A leucine in the C-terminal tail, just short of the chain's end, is the landmark of this site on a bacterial MoaD/ThiS family protein. Beside the tail, the target presents hydrophobic side chains on its strands, bordered by charged and polar residues. The binder is a nanobody, numbered sequentially along its chain. Nothing here was measured at the bench: structures and effects on binding alike are computed.

The target: MERTAVIISVKTVGTLRNLEGGSRCDSLEVPADISVADVIARLGLEEWEVGLVLINDTHADRKTLLKDRDRLTLIAPLIGG

The starting nanobody: QVQLVETGGGSVQAGDSLTLSCAASERDSGILIMGWYRQVPGKEREPVAALMVFEGTTNYADSVEGRFTISRDNAKNTMYLRMSSLKPEDTAVYYCAALVLERIDNFELYWGQGTQVTVSS

Modelled complex:
């Protein structure tokens, strides 16, 4: 009952995407205790599309739960052109 | 700032093997991903292989999976691309690339100068 929504930011980065035009969502409301994997799914991404995950510029696994004001960076597995 | 130097390119016959090397100028310099691209003149540069530095996982383009192997020597900060069963279609300039986290939320992509690989039938 005490579970509330939290605000996170999401950035996608990778060589498959132009760094100048990379996707960014500065403010995304999500349920408290949502995992990285669940955010990936909400964004319409398959797990294989994400090669590396950072939370606040530090490596994290996909089972990590997000906290209010976390900065999530999702990085593609192949370097794009 | 990261500098990348490729070596190992050359001319070979179809079916041969060749190993490319990419030396990075800095160790533990915030490099997140290292990889290889290739470009045939008149075509877009395409990804070949990538290595997630901290996790050690690798990814390959479909056209090279099973024939190419990317690896890294942690002691030398050097990445390798072993290319076996080479085909004329593999002829291209091969570029080493590194995705680096320079500072908070500042990602930079660095490139080597490229090395030519030519595969004759």
């Amino acid at each position: 009952m005490e579970r509330t929504a939290v605000i996170i930011s999401v950035k996608t980065v990778g060589t498959l995407r132009n760094l100048e035009g990379g996707s960014r969502c500065d403010s995304l409301e999500v349920p408290a205790d949502i995992s990285v994997a669940d955010v990936i799914a909400r964004l319409g991404l398959e797990e294989w599309e994400v090669g590396l995950v950072l939370i606040n510029d530090t490596h994290a696994d996909r089972k990590t739960l997000l906290k209010d004001r976390d900065r999530l960076t999702l990085i593609a597995p192949l370097i794009g052109g | 700032q990261v500098q990348l130097v490729e070596t190992g390119g050359g001319s070979v016959q179809a079916g041969d093997s060749l190993t490319l090397s990419c030396a990075a100028s800095e160790r533990d310099s915030g490099i997140l991903i290292m990889g290889w691209y290739r470009q045939v003149p008149g075509k877009e540069r395409e990804p070949v292989a990538a290595l997630m530095v901290f996790e050690g996982t690798t990814n390959y383009a479909d056209s090279v999976e099973g024939r190419f192997t990317i690896s890294r020597d942690n002691a030398k900060n050097t990445m390798y691309l072993r290319m076996s069963s080479l085909k004329p279609e593999d002829t291209a300039v091969y570029y080493c690339a590194a995705l680096v986290l320079e500072r908070i939320d500042n990602f930079e992509l660095y490139w080597g100068q490229g090395t030519q690989v030519t595969v004759s039938s």

At the start, the binder's framework and CDR2 meet the target's tail, Pro77 to Gly80, while CDR3 lies across the strands. Each variant is built on the incumbent, the best design so far, and compared with it.

Does I104P, in CDR3, make the binder stick better? Yes, predicted binding improves, and this variant becomes the incumbent. The isoleucine only grazes the target's Asp57 and Arg71, and the proline grazes Asp57 alone. The binder also loses Tyr37's hydrogen bond to the target's Gly80 backbone and Leu109's contact with Ile79. Contacts do not explain the gain; proline may stiffen the loop in a useful shape.

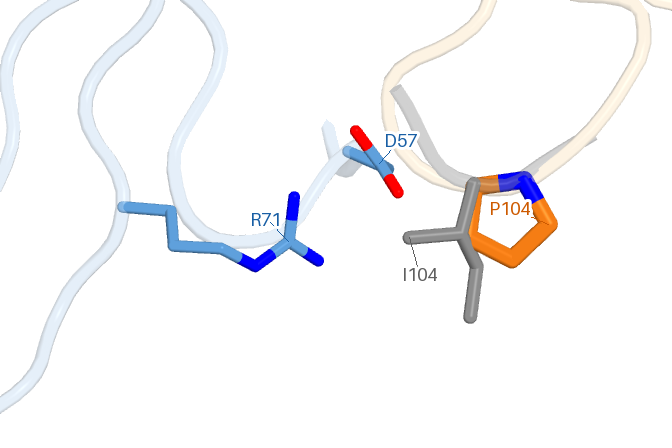
I104P beside the target's Asp57 and Arg71, with the old side chain gray, the new one orange and target residues blue. Throughout, dashed lines are the polar contacts of just the one model drawn; only those that persist from model to model count as bonds in the text.

How does L99S alter the interaction? The modelled interaction is greatly diminished. Leu99, in CDR3, rests against the target's Val13 and Ile75, and with serine no reliable pose emerges. A small polar side chain probably leaves this greasy patch uncovered.

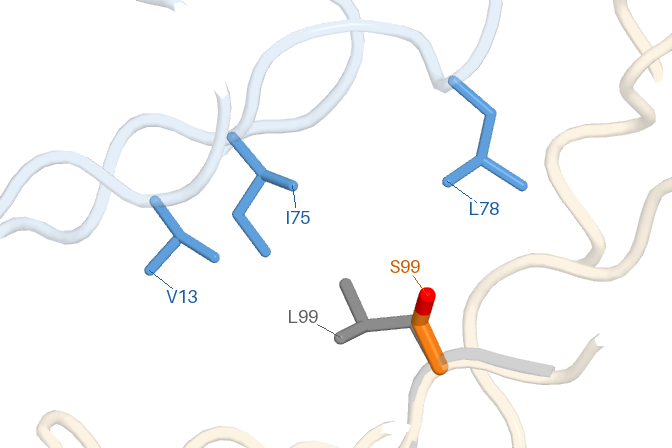
L99S laid onto the earlier design's pose, near the target's Val13, Ile75 and Leu78.

What happens if we introduce I33L in CDR1? Predicted binding stays put, so Ile33 remains. Isoleucine brushes the target's Leu52, Ile75 and Ala76, whereas leucine settles against Ile79, and the binder's Met52 picks up Gly51. The two isomers seem to offer equivalent hydrophobic contact.

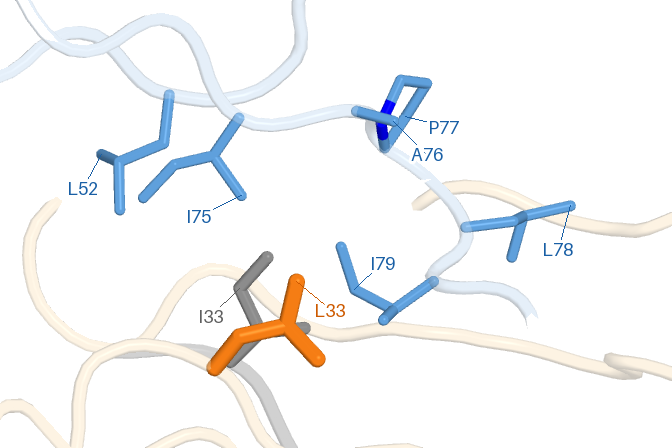
I33L with the target's Leu52, Ile75, Ala76 and Ile79.

Would you keep the variant pairing E55Y in CDR2 with D105Y in CDR3? Either way, computed binding hardly shifts, and the incumbent stays. Position 55 trades a hydrogen bond to the target's His59 for packing on Leu52. Position 105 gives up salt bridges to the target's Lys11 and Arg24 but escapes the like charge of Asp57. Its tyrosine retains the backbone hydrogen bonds, lies against Lys11 and Arg71, and bonds to Lys11's backbone. Gains and losses may cancel.

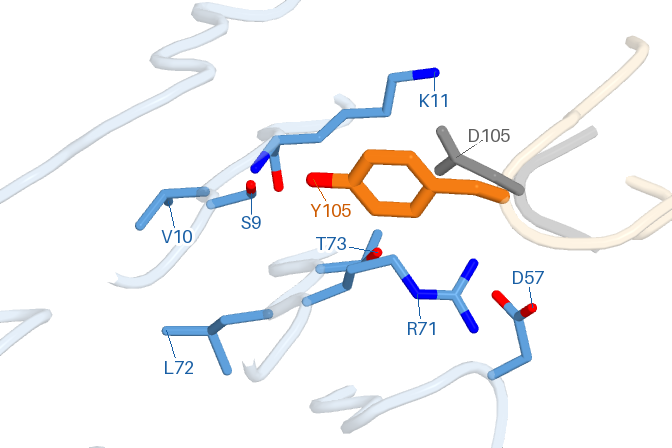
D105Y with the target's Lys11, Asp57 and Arg71.

If L99K were made, would binding suffer? Yes, it is predicted to suffer badly. Leucine's contacts with the target's Val13 and Ile75 give way to a complex the model cannot place with confidence. Lysine has the length that serine lacks, but ends in a charge. Together, the two variants suggest that this patch needs a nonpolar partner.

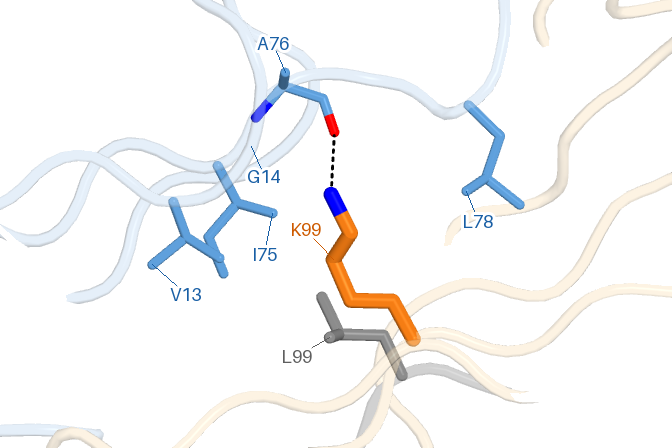
L99K near the target's Val13, Ile75 and Leu78.

Does F107D, also in CDR3, help the binder hold on? No, it makes predicted binding far worse. The phenylalanine ring spans the target's Lys11, Val13, Leu54 and Thr73, while the aspartate variant finds no dependable pose. A nearby lysine might seem to invite an acid, but a short carboxylate presumably cannot replace a broad nonpolar face.

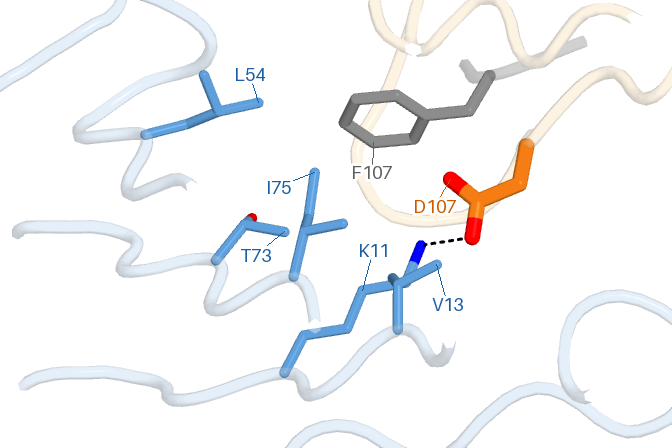
F107D with the target's Lys11, Val13, Leu54 and Thr73.

What does A50L, in CDR2, do to the interaction? The computed interaction is diminished. Alanine sits against the target's Leu78, and with leucine the binding pose becomes uncertain. Both are hydrophobic, so size is the likelier problem: the tail may need the room that alanine leaves.

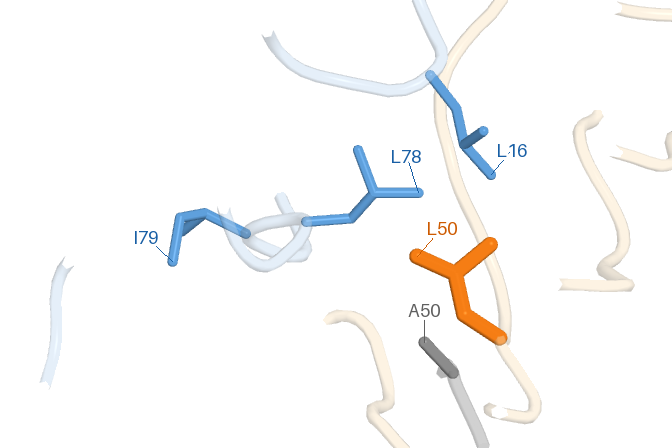
A50L near the target's Leu78 and Ile79.

Suppose we introduce F54Y in CDR2 and L101V in CDR3: what happens? Predicted binding decreases sharply. In the incumbent, Phe54 leans on the target's His59 and Leu101 on Asp57; the variant has no trustworthy pose. One mutation adds a hydroxyl and the other shortens a side chain, and we cannot tell which does the harm.

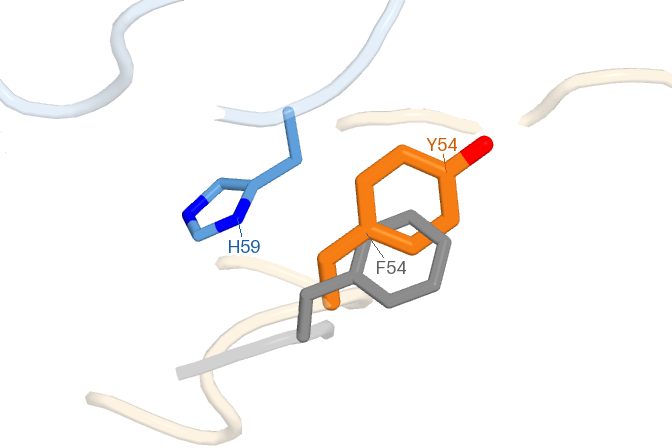
F54Y beside the target's His59.

Should we keep or drop N59Y in CDR2 together with L109M in CDR3? Keep them; modelled binding improves, and both enter the incumbent. Asn59 reaches only the target's Pro77, whereas tyrosine covers Gly51, Pro77 and Leu78. Met109 lightly touches the target's Ile79, where leucine had no stable contact, and the binder's Met52 gains Gly51. An aromatic ring suits a surface of proline and leucine, though neither mutation is tested alone.

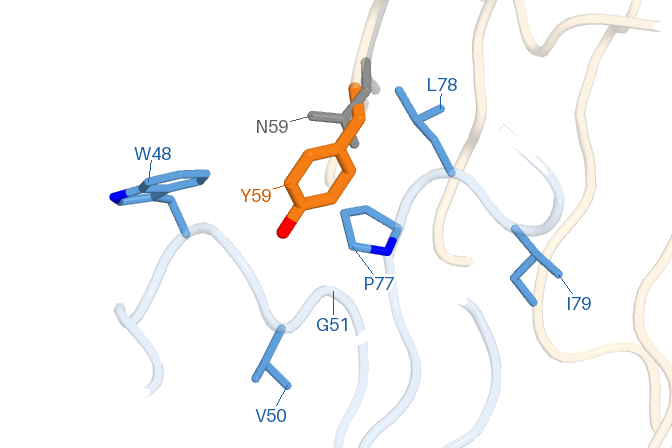
N59Y with the target's Gly51, Pro77 and Leu78.

Would binding suffer with Y59L and D105Y together? Yes, the predicted loss is large. The pair removes the ring lying on the target's Gly51, Pro77 and Leu78, along with the salt bridge to Lys11, and no convincing pose remains. D105Y was tolerated earlier, which casts suspicion on Y59L, but it then had a different partner and background.

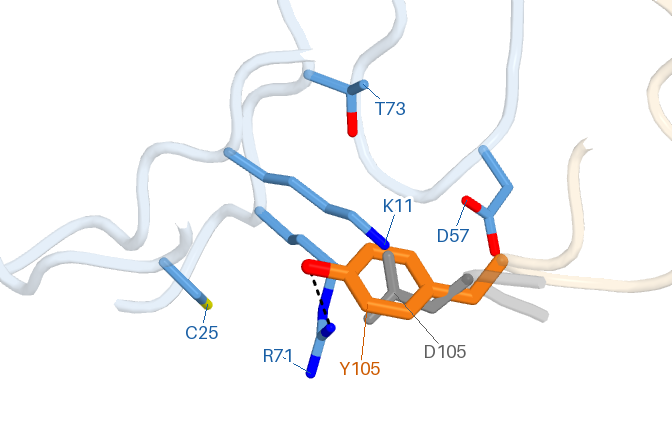
D105Y near the target's Lys11, Asp57 and Arg71.

Does L101I make the binder stick better? No, predicted binding stays roughly where it was, and Leu101 is retained. Both side chains lie against the target's Asp57, and the binder's Asp105 adds some packing on Lys11. Similar nonpolar bulk apparently serves, whichever way it branches.

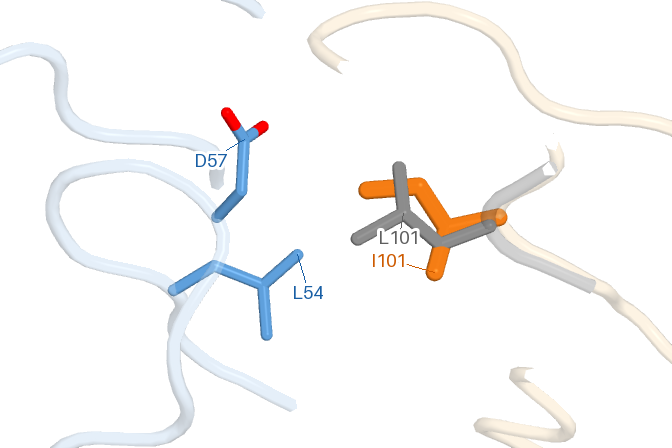
L101I beside the target's Leu54 and Asp57.

How do L32F in CDR1 and L101N in CDR3 alter the interaction? In the model it is strongly diminished. Phe32 extends leucine's contact with the target's Leu52 to include Leu54, and the binder's Phe107 gains Ile75. Asn101, however, only skims Leu54 and Asp57, where leucine sat firmly against Asp57. Lost nonpolar packing at 101 or crowding at 32 could be responsible; the added contacts are no guarantee of a better fit.

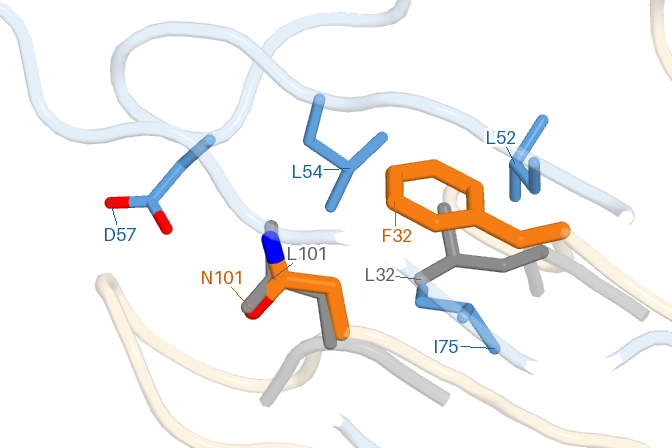
L32F and L101N with the target's Leu52, Leu54, Asp57 and Ile75.

What happens when I33L is made in the present incumbent? Computed binding again stays put, and the mutation is not carried forward. Both residues graze the target's Ile75, Ala76 and Ile79, and leucine loses a faint touch on Leu52. Such light contact probably gives the target little means of telling them apart.

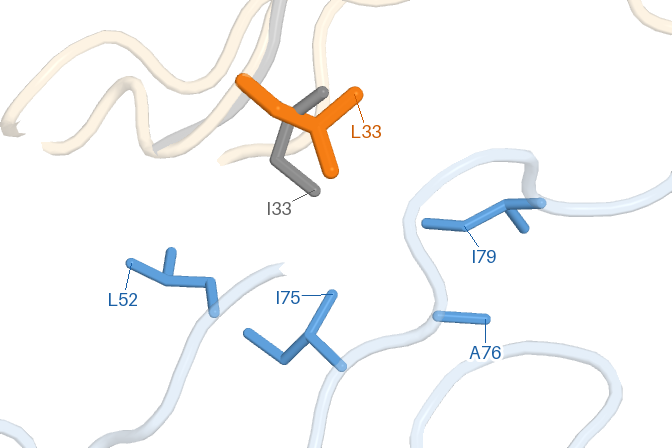
I33L with the target's Leu52, Ile75, Ala76 and Ile79.

Would you keep F54P or drop it? Keep it; predicted binding improves, and this variant takes over as the incumbent. Phenylalanine contacts the target's His59, while proline reaches both His59 and Leu52. The binder's Met52 and Glu55 now meet the target's Leu52 as well. A compact, rigid residue may let this stretch of CDR2 settle around that leucine.

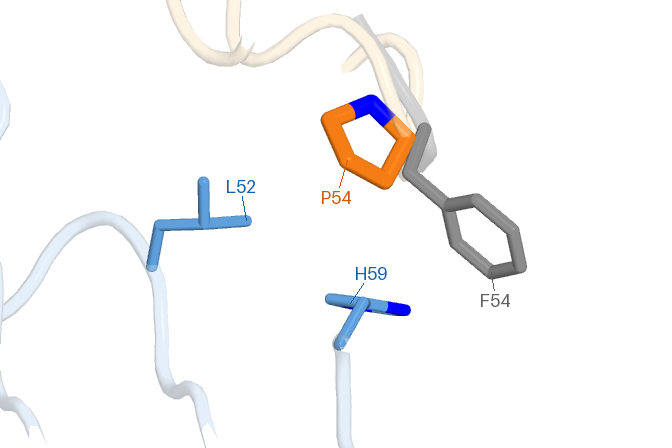
F54P with the target's Leu52 and His59.

If A50Y were made, would binding suffer? Yes, modelled binding falls steeply. Alanine now only brushes the target's Pro77 and Leu78. Tyrosine presses on Leu78 and the binder's Ile33 gains Ile79, but the binder's Tyr59 loses both Gly51 and Leu78. As with leucine here, bulk looks like the trouble, in this case displacing a neighbor's contacts.

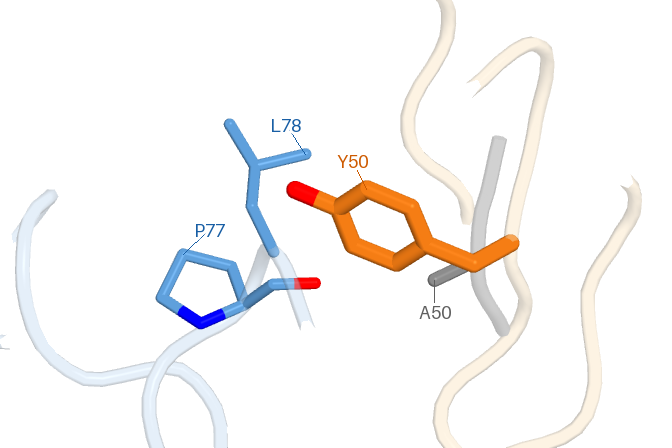
A50Y beside the target's Pro77 and Leu78.

Do A50F and E55W together tighten the grip? No, they make predicted binding much worse. Phe50 rests on the target's Leu78, while Trp55 leaves glutamate's contacts with Leu52 and His59, hydrogen bond included, for Ala60 and Asp61. The binder's Tyr37, Met52 and Tyr59 lose the target's Ile79, Leu52 and Leu78, respectively. This fits crowding at position 50, although tryptophan may share the blame.

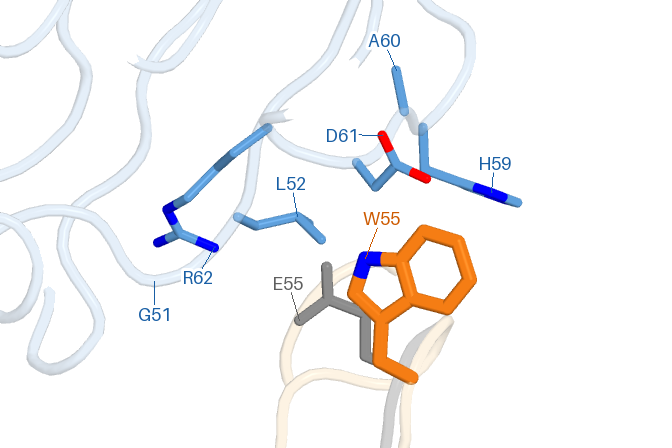
E55W with the target's Leu52, His59, Ala60 and Asp61.

How does F107G change the interaction? The predicted interaction is severely diminished. Glycine keeps no lasting hold on the target's Lys11, Val13, Leu54 or Thr73, and the binder's Asp105 loses its salt bridge to Lys11. Since both glycine and aspartate do badly, the missing ring is the likely common cause.

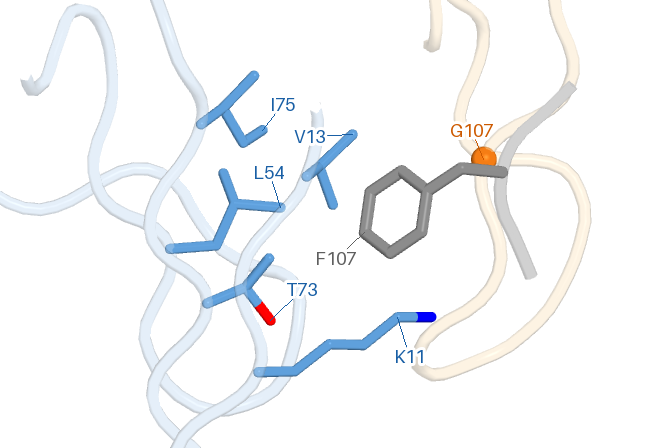
F107G with the target's Lys11, Val13, Leu54 and Thr73.

The best design overall carries F54P, N59Y, I104P and L109M. It is predicted to bind far better than the starting nanobody, with a confidently modelled interface.

Its sequence: QVQLVETGGGSVQAGDSLTLSCAASERDSGILIMGWYRQVPGKEREPVAALMVPEGTTYYADSVEGRFTISRDNAKNTMYLRMSSLKPEDTAVYYCAALVLERPDNFEMYWGQGTQVTVSS

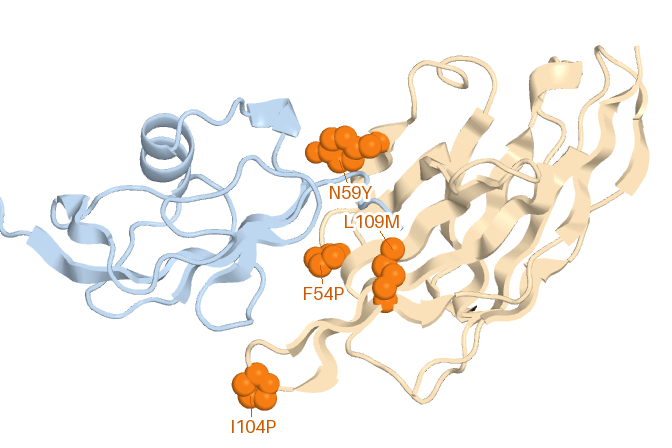
The whole final complex, with the target pale blue, the binder pale orange and side chains that differ from the start as orange spheres.

So what does this target want from a binder? Over its strands, the predictions favor nonpolar cover: leucine at binder position 99 against Val13 and Ile75, and phenylalanine at 107 across Lys11, Val13, Leu54 and Thr73. Along its tail, they favor a small residue at binder position 50, leaving room for Tyr59 to lie on the target's Pro77 and Leu78. Tyr59 arrived with Met109, which joins the framework's Tyr37 on the target's Ile79.

The predictions also favor proline at binder positions 54 and 104. The first helps CDR2 enclose the target's Leu52, and the second perhaps shapes CDR3. At the polar edge, the binder's Glu55 bonds to His59 and its Asp105 pairs with Lys11 and Arg24, though tyrosines at both were tolerated together. Leucine and isoleucine appear interchangeable at binder positions 33 and 101. What the predictions warn against is a small, polar or charged residue at 99 or 107, and added bulk at 50.